# Substitutions in a minibinder against a Paenibacillus MGT family glycosyltransferase

The target was an MGT family glycosyltransferase from Paenibacillus.

Target sequence: MPQLEVLQHADVFFTHGGMNSTSEGLYYGTPLAVIPVSADQPMVARRVSELRAGLALDLGELSPVLLRETAETLLAFPSFKQQAEVIGASFREAGGASKAAEVILQWRHASV

Starting binder sequence: MTKLEKKLKLFKDAYKRAAKKGKPENVQLVVVRSPESFEKAEKEAKKHYKKYGLDEEEHVIVVVNLDNPDQ

Predicted structure:
Amino acid sequence: MPQLEVLQHADVFFTHGGMNSTSEGLYYGTPLAVIPVSADQPMVARRVSELRAGLALDLGELSPVLLRETAETLLAFPSFKQQAEVIGASFREAGGASKAAEVILQWRHASV
Amino acid sequence: MTKLEKKLKLFKDAYKRAAKKGKPENVQLVVVRSPESFEKAEKEAKKHYKKYGLDEEEHVIVVVNLDNPDQ
């Protein structure tokens, strides 16, 4: 899906945390704000935050203040973007976008 | 309501509708830092809808300029 062309101009990406959206954001080195709905999305939100490639939010708590604070945090600390870029590179090493979901799931087993 | 408050209401309402349909990926929000990036992101979103024939009521991209949130 060519939502990727919008991401070229984005400094922060607010996403539900699906594997495809997460991988697209990280592939282009964009820090994430993850707003999980269901399925694996809460695990993705937690892991993205643990890896410091983004932050997790609850949709019900999202407000103008929280949006600004979240975006400002993600941009004030370059490590968020740096981690997004490292993870995106690992998607290329694993076999590209088709393998990105498997890479994200392997985060639970990558404590070694 | 401020314009940012209206944008967030639009996003949250669309997100909830899309999630009920099992398609939360159809609703996205991006943050940009300049008027130039804002205009480019908005233009790309419109091109995306036109290029793929997407229904703009179901496929929503909200763009917020952090430096001018009411843009």

All structures were computed, and every effect on binding is a prediction drawn from them rather than a measurement.

## D70N

Binder D70, in the C-terminal loop, had no stable contact with the target. D70N was predicted to strengthen binding and became the running best. N70 made no stable contact either, but binder L66 moved from target A71 and E72 to L67 and gained a backbone hydrogen bond to target R68. Removing a negative charge may have helped indirectly.

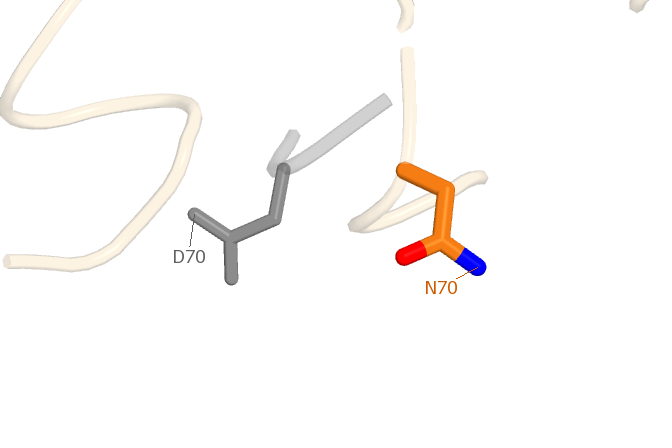
D70N, with the old side chain gray and the new one orange; target residues, blue in other close-ups, are too distant to appear. In every panel, a dashed line is a polar contact in that particular model; a bond that most other predictions lack is treated as absent in the text.

## Q28H

Binder Q28, in strand 1, lay against target F13. With Q28H, predicted binding was essentially unchanged, and the running best stood. Histidine kept that contact and added target L4, apparently to little benefit.

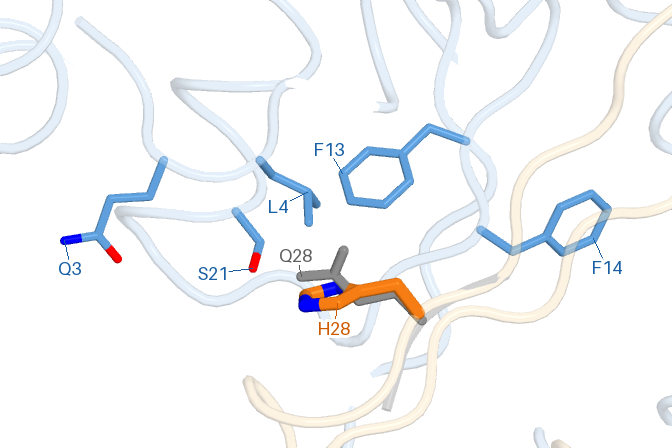
Q28H with target Q3, L4, F13 and F14.

## A45Q

Binder A45, in helix 2, only grazed target V6. A45Q left the modelled interaction about as strong and was not kept. Glutamine made the same marginal contact, suggesting a peripheral position.

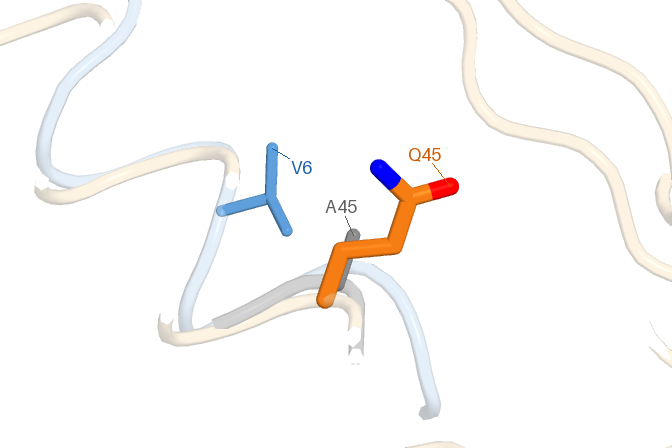
A45Q with target V6.

## N65D

Binder N65, in strand 2, made no lasting target contact. The N65D mutant was a poorer predicted binder and was dropped. Aspartate also stayed clear of the target, while neighbouring binder L66 exchanged target L67 for A71. The contacts offered no clear explanation, although negative charge may be unfavorable here.

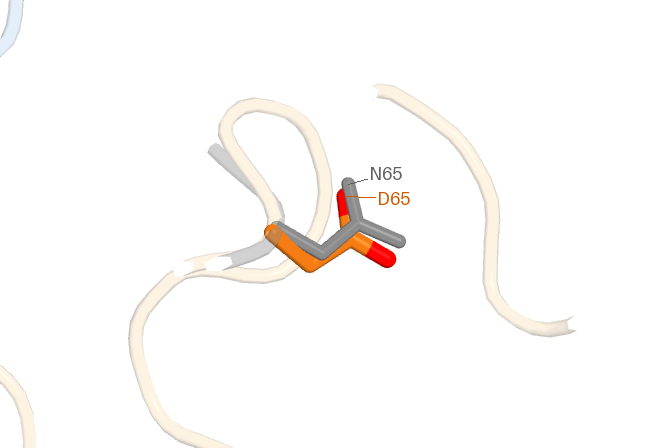
N65D, with no target residue near enough to draw.

## L66D

Binder loop residue L66 rested on target L67 and R68, with a backbone hydrogen bond to the latter. The modelled interface deteriorated with L66D, so leucine stayed. Aspartate lost these contacts and only brushed target L75, while binder helix 1 shifted toward target L67 and R68. A short, charged side chain probably could not replace leucine's nonpolar packing.

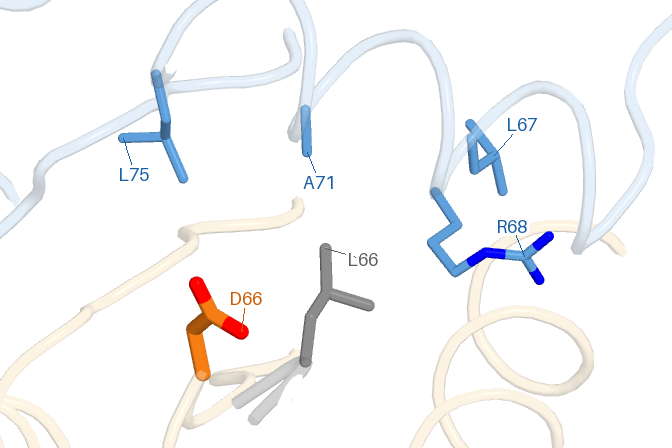
L66D with target L67, R68, A71 and L75.

## Y15F

Binder Y15, in helix 1, contacted target H16, I35, V37 and L59 and hydrogen-bonded to the I35 backbone. The modelled interaction got stronger with Y15F, which joined D70N in the running best. Phenylalanine kept the packing without the hydrogen bond, suggesting that this largely hydrophobic patch suited a ring with no hydroxyl to desolvate. Helix 1 also shifted toward target L67 and R68, though a similar shift had accompanied the weaker L66D mutant.

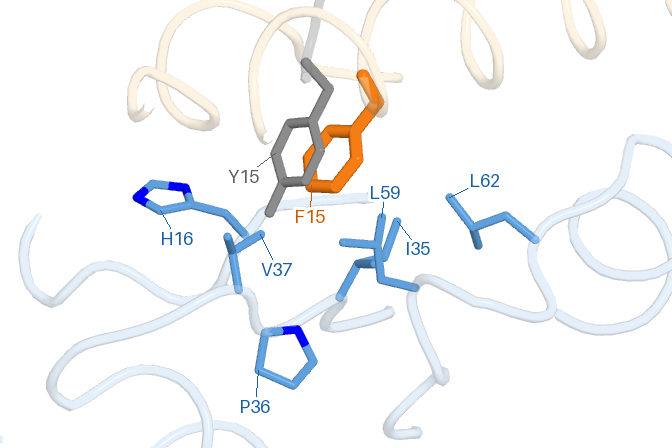
Y15F with target H16, I35, V37 and L59.

## V32Y

Binder V32, in strand 1, lightly touched target H9, A10 and D11. V32Y was predicted to weaken binding and was discarded. Tyrosine packed against target H9 and A10 and hydrogen-bonded to the V6 backbone, but binder K40 lost target H9 and binder H48 lost its bond to target Q3. The larger ring may have displaced helix 2.

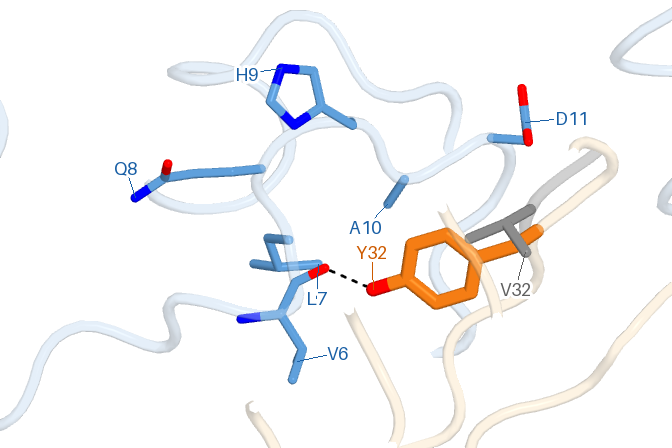
V32Y with target V6, H9, A10 and D11.

## K12M

Binder K12, in helix 1, leaned on target L62. K12M gave a comparable predicted binder and was not adopted. Methionine reached target S63 and P64 as well as L62, so neither the charge nor the broader contact seemed decisive.

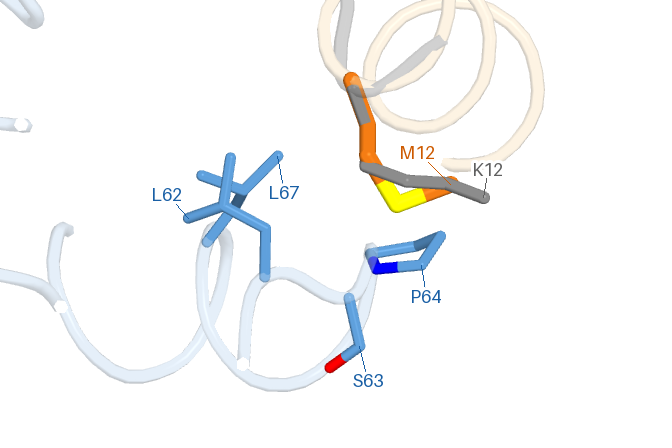
K12M with target L62, S63 and P64.

## K40Q

Binder K40, in helix 2, sat against target H9. The K40Q mutant was expected to be a weaker binder, and lysine was retained. Glutamine still touched H9, but binder helix 1 slipped from target L67 and R68 back toward L62 and P64. Since the local contact survived, the lost positive charge may have mattered.

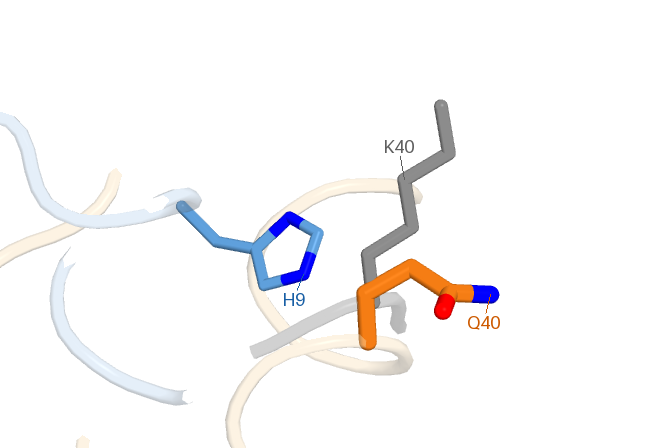
K40Q with target H9.

## K16V

Binder K16, in helix 1, contacted target L59. K16V made little difference to predicted binding and was set aside. The shorter valine scarcely reached L59, implying that this contact contributed little.

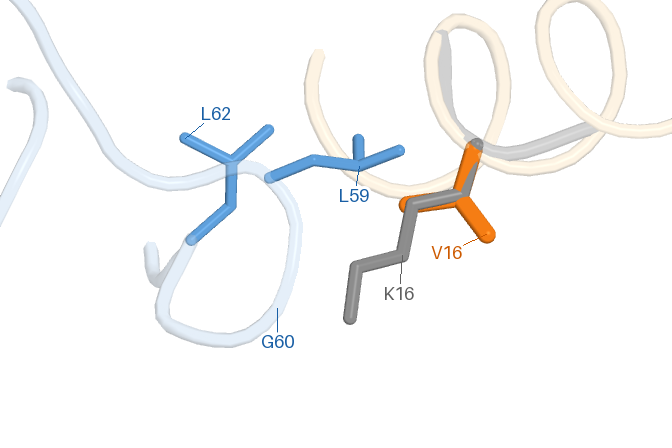
K16V with target L59, G60 and L62.

## K40R

Binder K40, the helix 2 partner of target H9, was next changed to arginine. The modelled interaction held steady, as did the running best. Arginine preserved both the contact and the charge, which, alongside K40Q, supported a preference for a cation here.

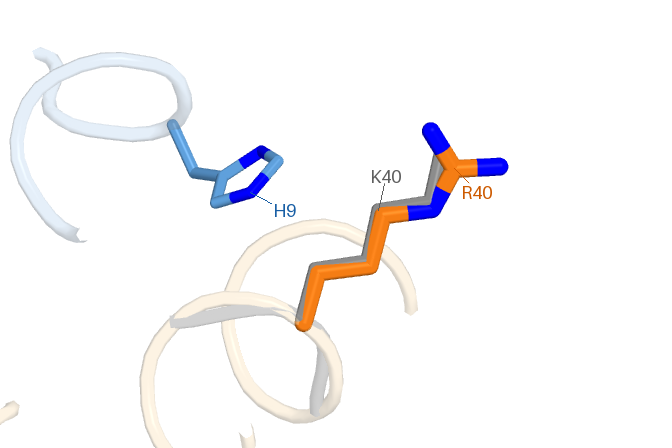
K40R with target H9.

## L8Y

Binder L8, in helix 1, nestled against target P64, L67 and R68. With L8Y the modelled interaction got weaker, and leucine stayed. Tyrosine kept the same partners, but binder H48 lost its hydrogen bond to target Q3 and binder L66 lost target A71. Accommodating the ring probably disturbed the fit elsewhere.

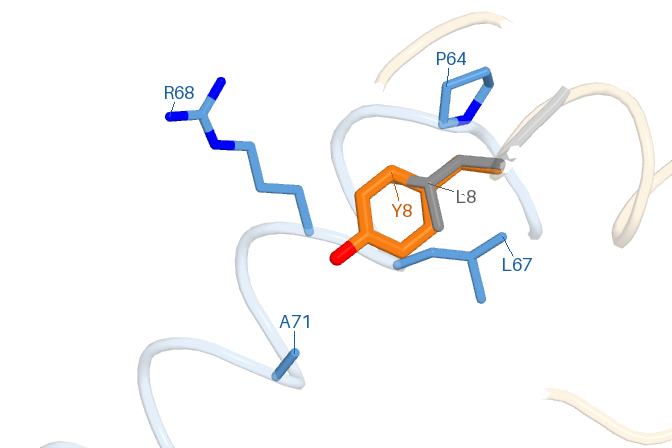
L8Y with target P64, L67, R68 and A71.

## V30W

Binder V30, in strand 1, packed against target V6 and A10. V30W was predicted to weaken binding greatly and was rejected. Tryptophan kept those contacts and added target L7 and F13. Flanking binder residues L29 and V31 paired with the target's strand through backbone hydrogen bonds, so the added contacts likely reflected crowding at a site with little freedom to adjust.

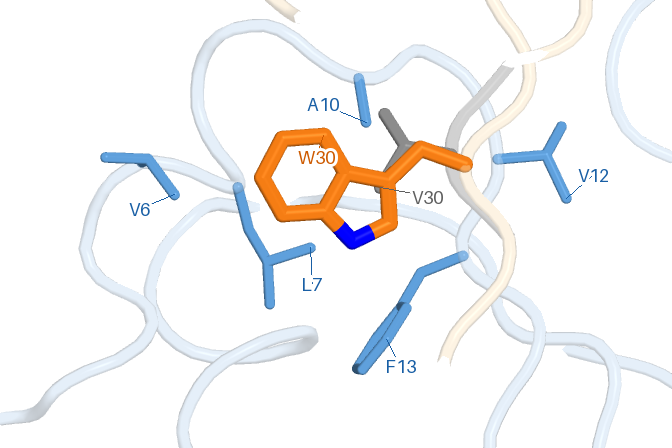
V30W with target V6, L7, A10 and F13.

## E5D

Binder E5, in helix 1, had only a glancing contact with target P64. Predicted binding stayed similar with E5D, which was not carried forward. Aspartate grazed target R68 instead, consistent with a loosely engaged edge position.

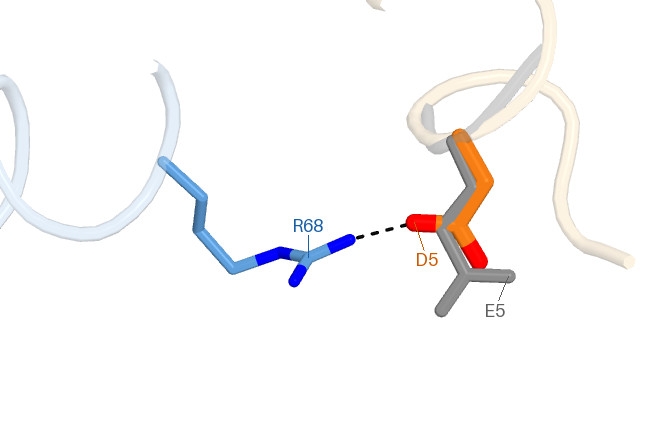
Binder E5D with target R68.

## L66M

In the running best, binder loop residue L66 lay on target A71 and E72. The modelled interface neither improved nor deteriorated appreciably with L66M, and leucine remained. Methionine added target L75, while binder V31 lost target A71. Together with L66D, this suggested that hydrophobic character mattered more than exact shape.

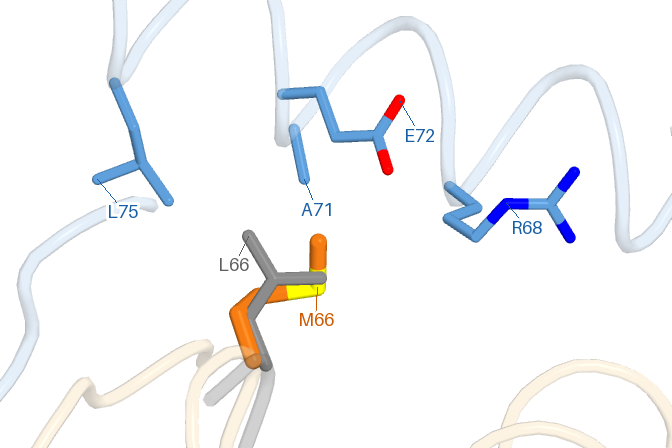
L66M with target A71, E72 and L75.

## F11Y

Binder F11, in helix 1, contacted target I35 and L67. The F11Y mutant was expected to bind about equally well and was not kept. Tyrosine held both contacts, so the site apparently tolerated a hydroxyl, although binder E25 lost touch with target H16.

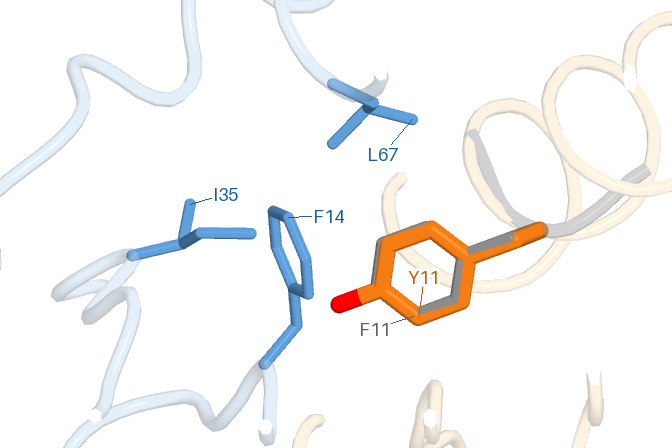
F11Y with target F14, I35 and L67.

## E44K

Binder E44, in helix 2, rested against target V6. E44K had no clear effect on predicted binding, leaving the running best in place. Lysine added contact with target E5 and a hydrogen bond to target Q8, but binder H48 lost its bond to target Q3. These changes may have cancelled out.

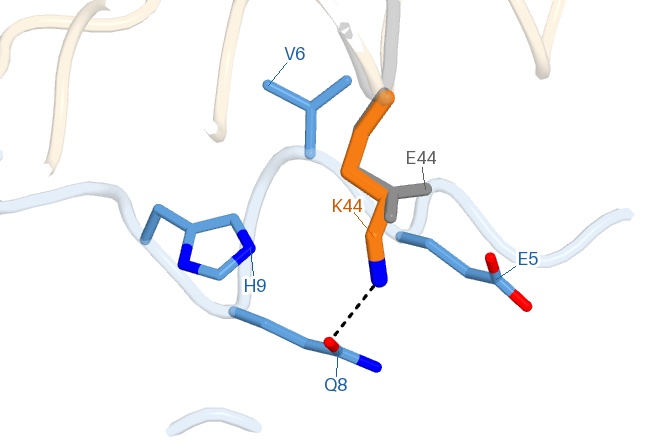
E44K with target E5, V6 and Q8.

## R33M

Binder R33, in the loop after strand 1, touched target D11 and L75 and made a backbone hydrogen bond to D11. R33M gave a poorer predicted binder and was dropped. Methionine preserved these contacts, but binder helix 1 moved back toward target L62 and P64. Loss of positive charge beside the acidic D11 was a plausible cause.

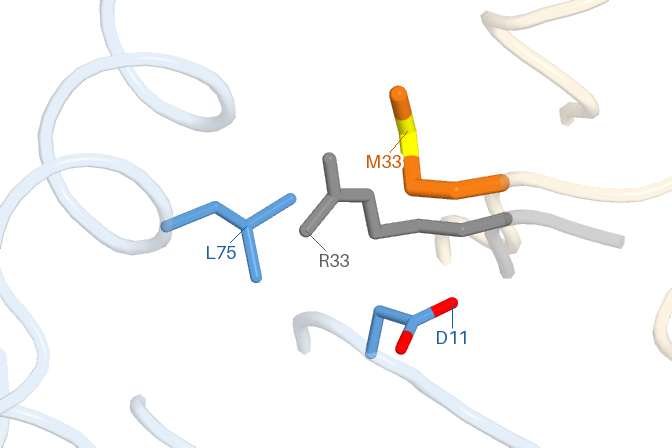
R33M with target D11 and L75.

## D70N with Y15F

The best design overall combined D70N and Y15F. It was expected to be a far stronger binder than the starting design, and its interface was modelled with confidence.

Final binder sequence: MTKLEKKLKLFKDAFKRAAKKGKPENVQLVVVRSPESFEKAEKEAKKHYKKYGLDEEEHVIVVVNLDNPNQ

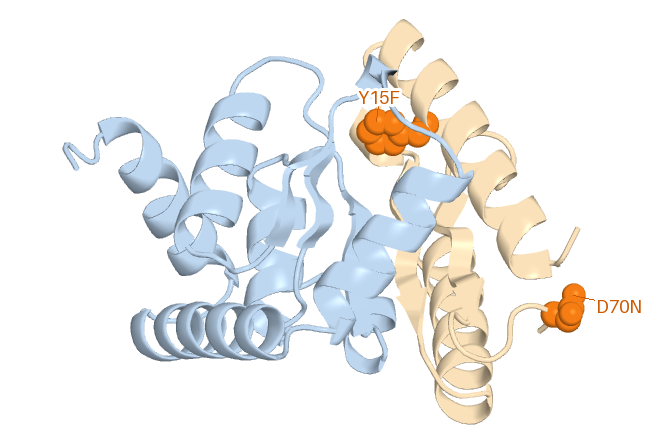
The final complex, with the target pale blue, the binder pale orange and the side chains of binder F15 and N70 as orange spheres.

The predictions favored a binder whose strand 1 paired with the target's strand, with binder L29 and V31 making backbone hydrogen bonds to target F14, V12 and D11. Compact valines suited binder positions 30 and 32. Helix 1 supplied a hydrophobic face, with leucine at position 8, phenylalanine or tyrosine at 11, and phenylalanine at 15 against target H16, I35, V37 and L59.

Around this core, the models preferred positive side chains at binder position 33, beside target D11, and at binder position 40, beside target H9, along with leucine or methionine at binder position 66. They disfavored aspartate at binder positions 65, 66 and 70, and bulky aromatic rings at 8, 32 and especially 30, even when those rings touched more of the target.